# Design review: a minibinder against ZraR

An exposed phenylalanine stands out on one helix of the target, the transcriptional regulatory protein ZraR from Nitrososphaeria. Around it lie aliphatic side chains, a glycine and a neighboring proline-containing loop.

Target sequence: MGNNILIVDDDVGTALFFKICLEDVGHQVTIFNDPGSLLEEFEPGVYDLLITDIRMPRINGFELASRIRIMDSKIRICLATAFEEYYQSIIKSYSDLSFNCIIRKPINKDSFLEIVENRLKQPK

Starting binder, 65 residues: MNLKNLTREEIEKRMRKHAKLMLGLTANPTDSSIRSFLNIYFADYPEKIELSFEIFKKAVKELKQ

Structure prediction before any mutation:
Amino acid sequence: MGNNILIVDDDVGTALFFKICLEDVGHQVTIFNDPGSLLEEFEPGVYDLLITDIRMPRINGFELASRIRIMDSKIRICLATAFEEYYQSIIKSYSDLSFNCIIRKPINKDSFLEIVENRLKQPK
Amino acid sequence: MNLKNLTREEIEKRMRKHAKLMLGLTANPTDSSIRSFLNIYFADYPEKIELSFEIFKKAVKELKQ
Repeated sequence: MGNNILIVDDDVGTALFFKICLEDVGHQVTIFNDPGSLLEEFEPGVYDLLITDIRMPRINGFELASRIRIMDSKIRICLATAFEEYYQSIIKSYSDLSFNCIIRKPINKDSFLEIVENRLKQPK
Repeated sequence: MNLKNLTREEIEKRMRKHAKLMLGLTANPTDSSIRSFLNIYFADYPEKIELSFEIFKKAVKELKQ
């Protein structure tokens, strides 16, 4: 029995890689390459996990996560980042969000799945 | 996914499947987006990337016809 997972990443190649990894283990994956498009279509209660890249044009992953949390108090959130320094400087601006799932890119399949599966085992 | 011992035929099958998936995400895959995917997908087997890139591009062209 798989989970419903949202991926938001403007890098199509990375989004495809994540989708393949997650579907290989039985999850259902929906991809948005633009956070604005997700915000227009998002339905609370449908998804178990949001995986969002942090650095995106117009709406970054922290802002996206904040808006999604307002709409769905139970969805799990993982943040993906290539840069620890960028992550640390921005996390202070969004200190009221629980950031207990960080995916540091580049990442291989096994490490990616370990992080995601561990997050899915924890309460929403 | 076990990537270590793929035959050429297995690479062709996987690249066609993945090209179809990428076309569901964007109508116009760029060389950059394909390389971004393959660099991650074959991170542990980089010797497979250039052949797979050519096969992926061929599959995209065929699937769009």

That phenylalanine, target Phe17, meets Phe37, Ile40 and Tyr41 of the binder's second helix, while the binder's first helix covers target Val12, Leu16, Ile20 and Ile31. All structures and outcomes here are computed, and none has been confirmed by experiment. Each candidate is built on the incumbent, the best design so far, and compared with it.

## Leu21Phe, Phe37Trp and Tyr41Arg

This variant is predicted to bind the target far worse. In the incumbent, binder Leu21 touches target Leu16, and both binder aromatics lean on target Phe17. The candidate has no reliable bound structure. Extra bulk and a new charge may both disturb this nonpolar patch, but their effects cannot be separated.

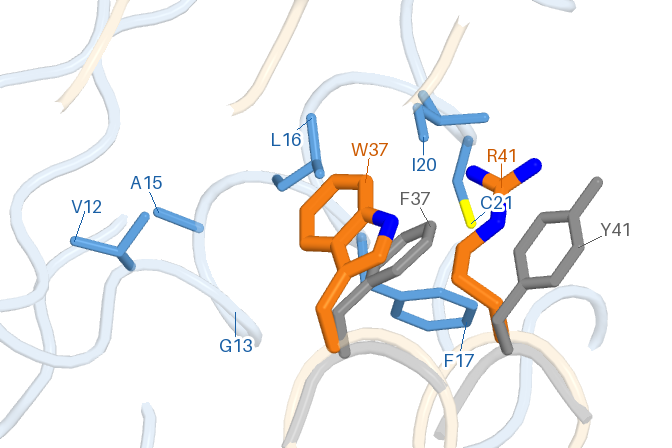
Phe37Trp and Tyr41Arg are overlaid on the earlier pose near target Gly13, Leu16, Phe17 and Ile20, with old side chains gray, new ones orange and target residues blue. Here and below, any dashes link polar atoms that lie close in one sampled model; only those that persist from model to model count as bonds in the text.

## Phe37Thr

The binder with Phe37Thr is expected to bind far less avidly than the incumbent. Binder Phe37 lies over target Gly13, among Leu16, Phe17 and Ile20. Glycine's lack of a side chain leaves room for a ring. Threonine is probably too short and polar to fill that space, and no convincing complex forms.

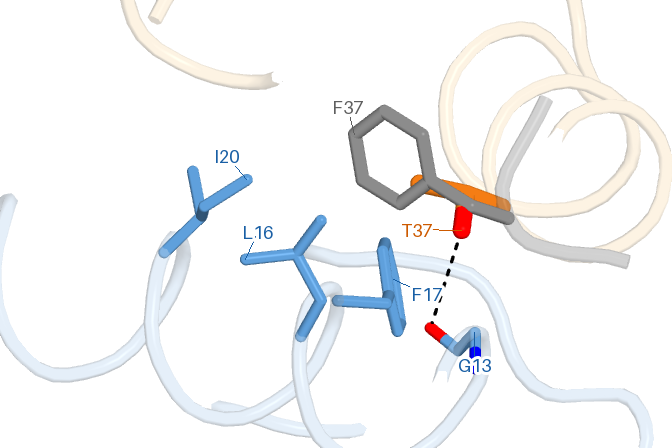
Phe37Thr is shown with target Gly13, Leu16, Phe17 and Ile20.

## Ser36Gln and Ile40Val

This candidate loses predicted affinity. Binder Ser36 hydrogen-bonds to target Asp11, whereas the longer glutamine only rests against it. At binder position 40, valine keeps isoleucine's contact with target Phe17 but no longer reaches Thr14. Either loss could explain the decline.

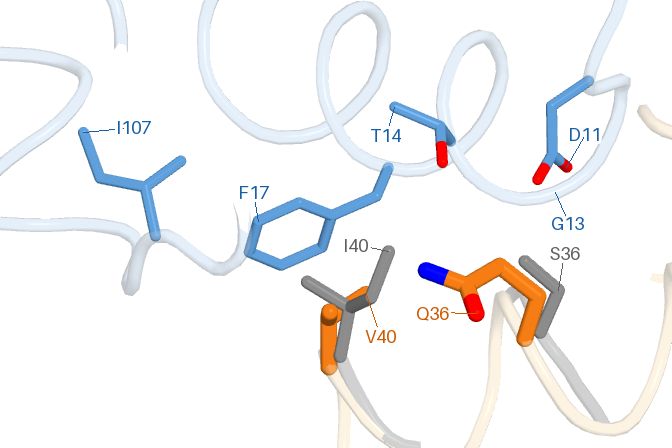
Ser36Gln and Ile40Val appear beside target Asp11, Thr14 and Phe17.

## Phe37Tyr and Tyr41Phe

Together these replacements greatly weaken modelled binding. Both original rings touch target Phe17, and moving the hydroxyl between them leaves the binder's placement uncertain. A hydroxyl buried at binder position 37 without a partner is a plausible cause, although Tyr41Phe may contribute.

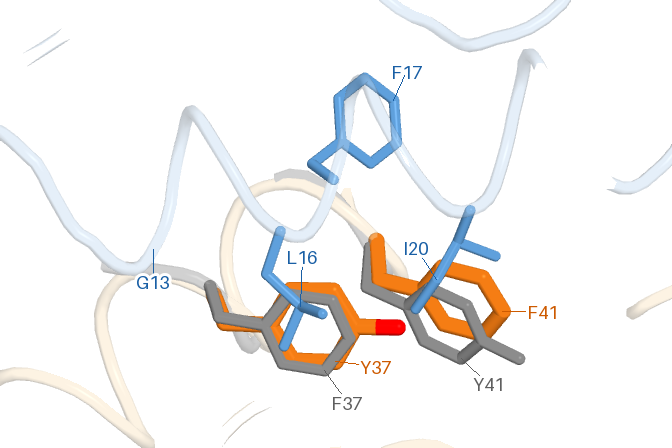
Phe37Tyr and Tyr41Phe are drawn with target Gly13, Leu16, Phe17 and Ile20.

## Ser33Leu and Phe37Leu

The double leucine variant binds far worse in the prediction. Binder Ser33 originally grazes target Val12 and Gly13, beside the site Phe37 fills. Leucine might crowd the first position and lack the ring's broad face at the second, but there is no dependable complex to check.

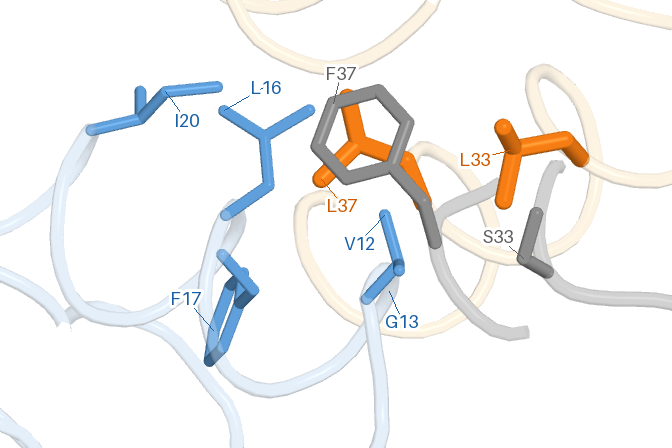
Ser33Leu and Phe37Leu appear with target Val12, Gly13, Leu16 and Phe17.

## Phe37Trp

With Phe37Trp alone, the binder is expected to bind far less avidly than the incumbent. Phenylalanine's fit over target Gly13 gives way to no clear binding mode. Tryptophan is also aromatic but larger, which suggests that this site selects for size and shape.

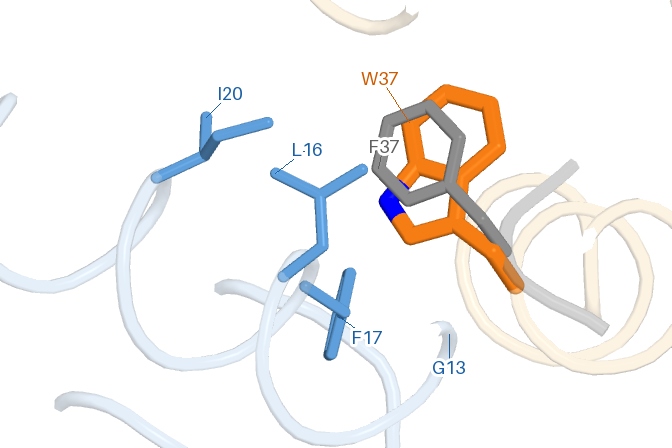
Phe37Trp is shown against target Gly13, Leu16, Phe17 and Ile20.

## His18Val, Leu25Lys and Ser33Tyr

This candidate suffers a large loss of computed affinity. In the incumbent, binder His18 rests on target Ile20, and binder Leu25 sits among target Val12, Leu16 and Ile31. The variant cannot be placed reliably. Lysine's charge seems ill suited to that greasy cluster, though the shorter valine or bulky tyrosine could also be responsible.

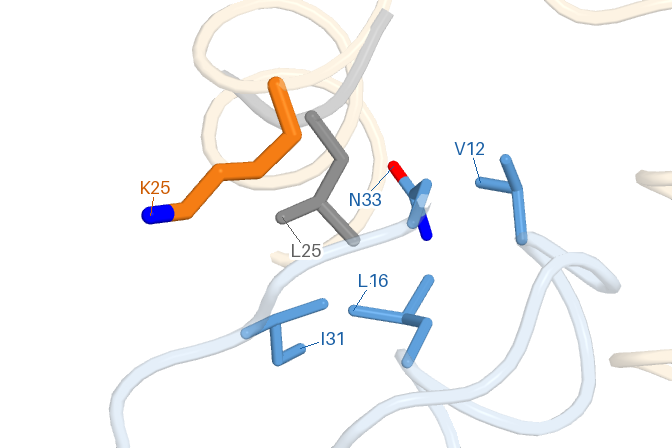
Leu25Lys is overlaid on the earlier pose near target Val12, Leu16, Ile31 and Asn33.

## Tyr41Leu

The predicted effect of Tyr41Leu is to weaken binding. Leucine still touches target Phe17, and binder Leu21 even adds a contact with target Ile20, so the contacts do not explain the result. An aromatic ring may simply partner Phe17 better.

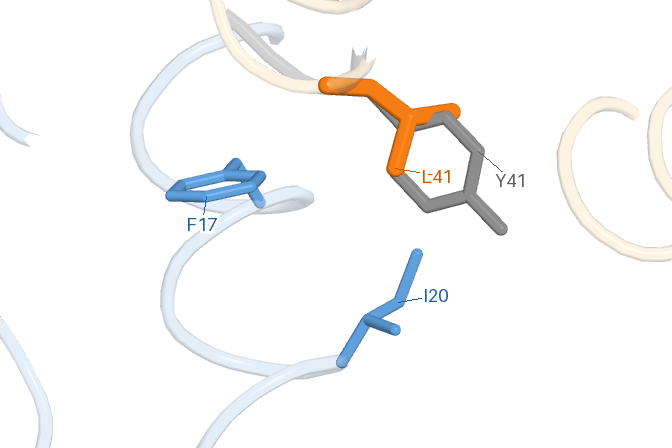
Tyr41Leu appears beside target Phe17 and Ile20.

## His18Lys and Met22Leu

This variant is predicted to bind worse. Both positions keep their target partners, Ile20 for lysine and Val12 and Leu16 for leucine. Elsewhere, binder Leu21 gains target Ile20, but binder Leu25 and Tyr41 lose target Val12 and Phe17 respectively. The cost may come from a small shift across the interface.

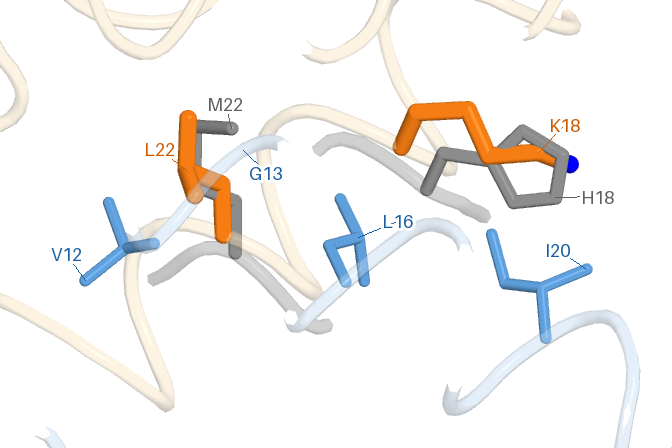
His18Lys and Met22Leu are drawn with target Val12, Leu16 and Ile20.

## Met1Lys and His18Gln

The binder with this pair is expected to bind far less avidly than the incumbent. Binder Met1 and His18 originally touch target Lys109 and Ile20 respectively, while the candidate finds no trustworthy pose. Repulsion between lysines and poorer cover for Ile20 are both possible causes.

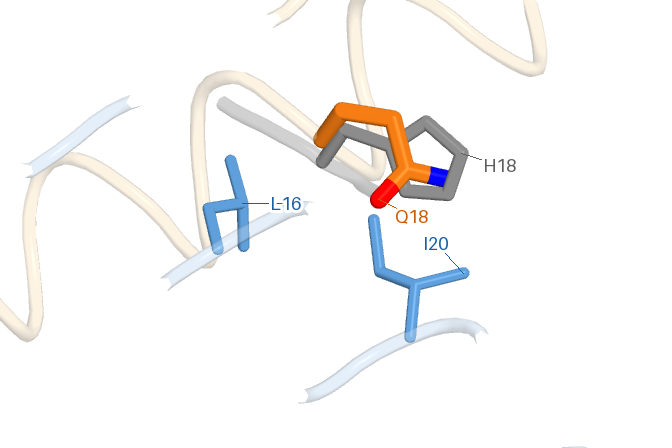
His18Gln is shown with target Leu16 and Ile20.

## Leu25Lys, Thr26Tyr and Tyr41Glu

This candidate loses much of its predicted affinity. Binder Leu25 and Thr26 normally cover target Val12, and binder Tyr41 meets target Phe17. No credible complex remains. Charges facing nonpolar surface are a likely burden, though the added tyrosine cannot be ruled out. The starting design is still the incumbent.

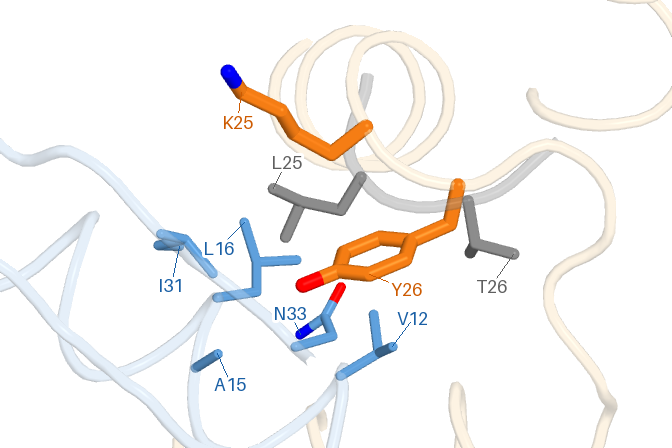
Leu25Lys and Thr26Tyr are overlaid on the earlier pose near target Val12, Leu16 and Ile31.

## Met1Gln, Leu21Met and Ser33Asp

These replacements strengthen modelled binding, and all are carried forward. Where binder Leu21 touches only target Leu16, the longer, flexible methionine also reaches Lys19 and Ile20. Binder Asp33 sits more firmly on target Val12 than serine does, while binder Gln1 largely withdraws from target Lys109. Methionine's wider reach is an attractive explanation, but it is not tested alone.

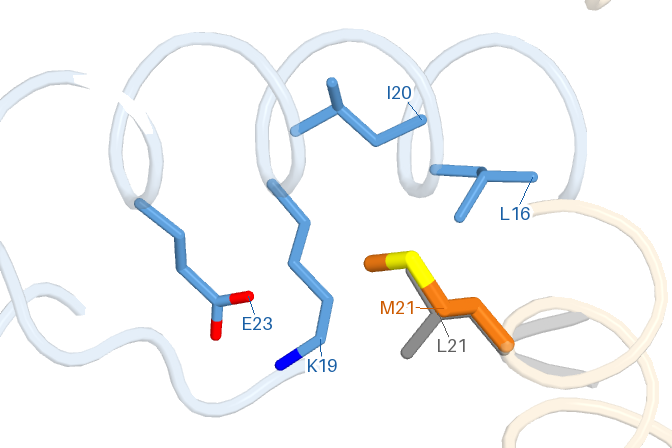
Leu21Met appears with target Leu16, Lys19, Ile20 and Glu23.

## Asp33Ala and Ala43Leu

This variant is predicted to bind better and becomes the incumbent. Ala43, in a binder loop, has no consistent partner, whereas leucine lies against target Pro106, Ile107 and Asn108. Binder Asp44 gains a hydrogen bond to target Asn108, and binder Ile40 trades target Thr14 for Ile107. Binder Ala33 only brushes target Val12 and Gly13. Extending the interface onto the target loop probably helps, though removing aspartate's charge may too.

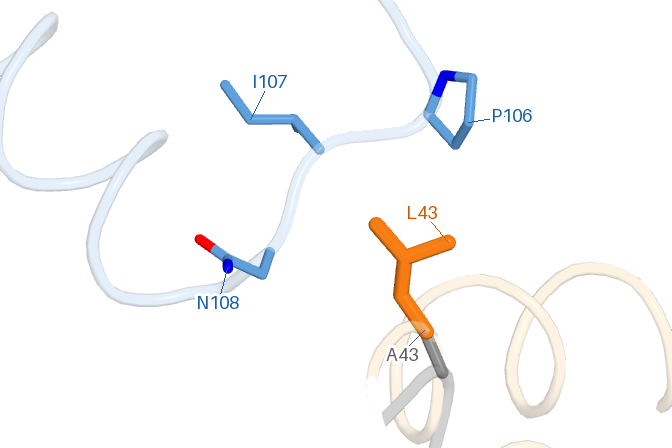
Ala43Leu is drawn beside target Pro106, Ile107 and Asn108.

## Thr26Val

The binder with Thr26Val is expected to bind about as avidly as the incumbent. Threonine in this binder loop rests on target Val12, which the similarly shaped valine only skims. Neither the hydroxyl nor the closer contact seems to matter much, and Thr26 stays.

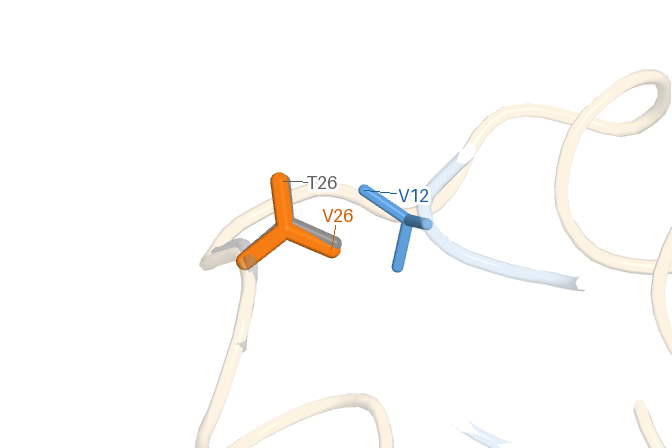
Thr26Val is shown next to target Val12.

## Met22Tyr, Phe37Leu and Asp44Asn

Computed affinity falls sharply for this candidate. The incumbent uses Met22 to cover target Val12 and Leu16, Phe37 to fill the space over target Gly13, and Asp44 to hydrogen-bond with target Asn108. The variant has no well-defined bound position. This fits the other losses involving Phe37, although any of these replacements could contribute.

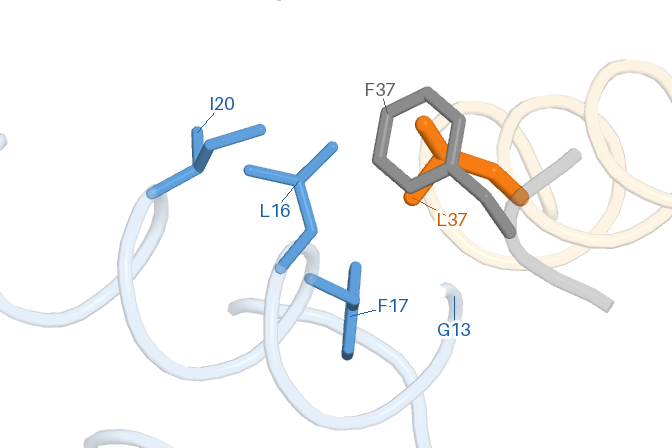
Phe37Leu appears with target Gly13, Leu16, Phe17 and Ile20.

## Ile40His

The predicted effect of Ile40His is to strengthen binding, and it is kept. Isoleucine touches target Phe17 and Ile107. Histidine retains both, adds Thr14, Phe18, Lys105 and Pro106, and hydrogen-bonds to Thr14 and the backbone of Ile107. Its flat ring with polar nitrogens seems well suited to bridging the target's helix and loop. Elsewhere, binder Ser36 gains target Gly13, while binder Met21 and Met22 lose target Lys19 and Val12 respectively.

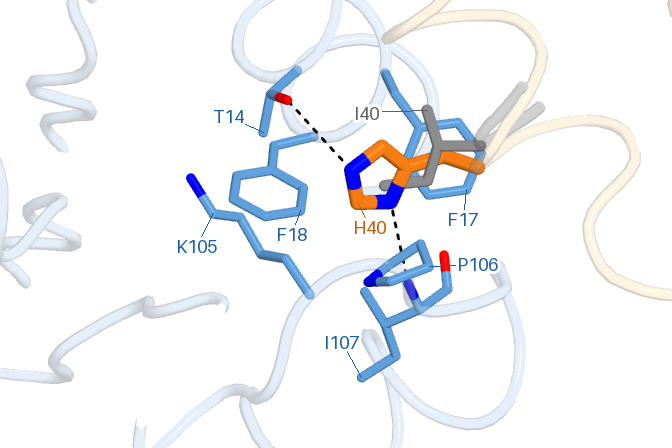
Ile40His is drawn with target Thr14, Phe17, Phe18, Lys105, Pro106 and Ile107.

## The resulting design

The best design overall carries Met1Gln, Leu21Met, Ser33Ala, Ile40His and Ala43Leu. It is predicted to bind far better than the start, with a confidently modelled interface.

Final sequence: QNLKNLTREEIEKRMRKHAKMMLGLTANPTDSAIRSFLNHYFLDYPEKIELSFEIFKKAVKELKQ

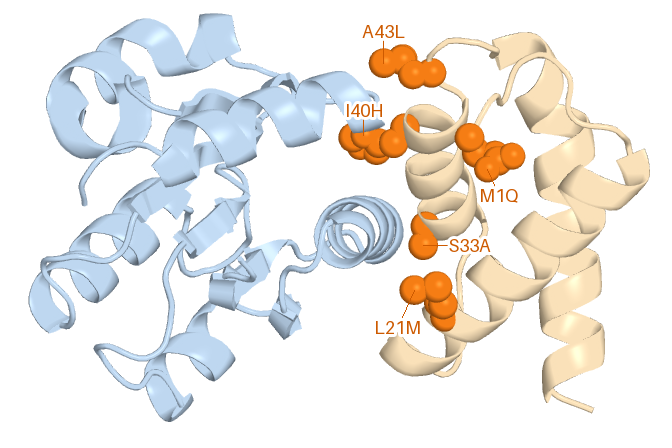
The whole final complex shows the target in pale blue and the binder in pale orange, with side chains that differ from the start as orange spheres.

## What this target wants

The predictions favor phenylalanine at binder position 37, over target Gly13, and histidine at 40, between target Thr14 and Ile107. They also prefer tyrosine to leucine at 41, beside target Phe17. Single replacements support each of these choices.

Evidence from combined replacements is less direct. It favors binder Met21, Met22 and Leu25 as nonpolar cover around target Leu16, binder His18 against target Ile20, and binder Leu43 on the target's Pro106 loop. Short polar side chains, binder Ser36 and Asp44, supply hydrogen bonds to target Asp11 and Asn108. Alanine suffices at binder position 33, and position 26 accepts threonine or valine.

Above all, the predictions argue against shrinking or enlarging binder Phe37. More tentatively, they discourage a hydroxyl on that ring, charges at binder positions 25 and 41, and bulky side chains at 33.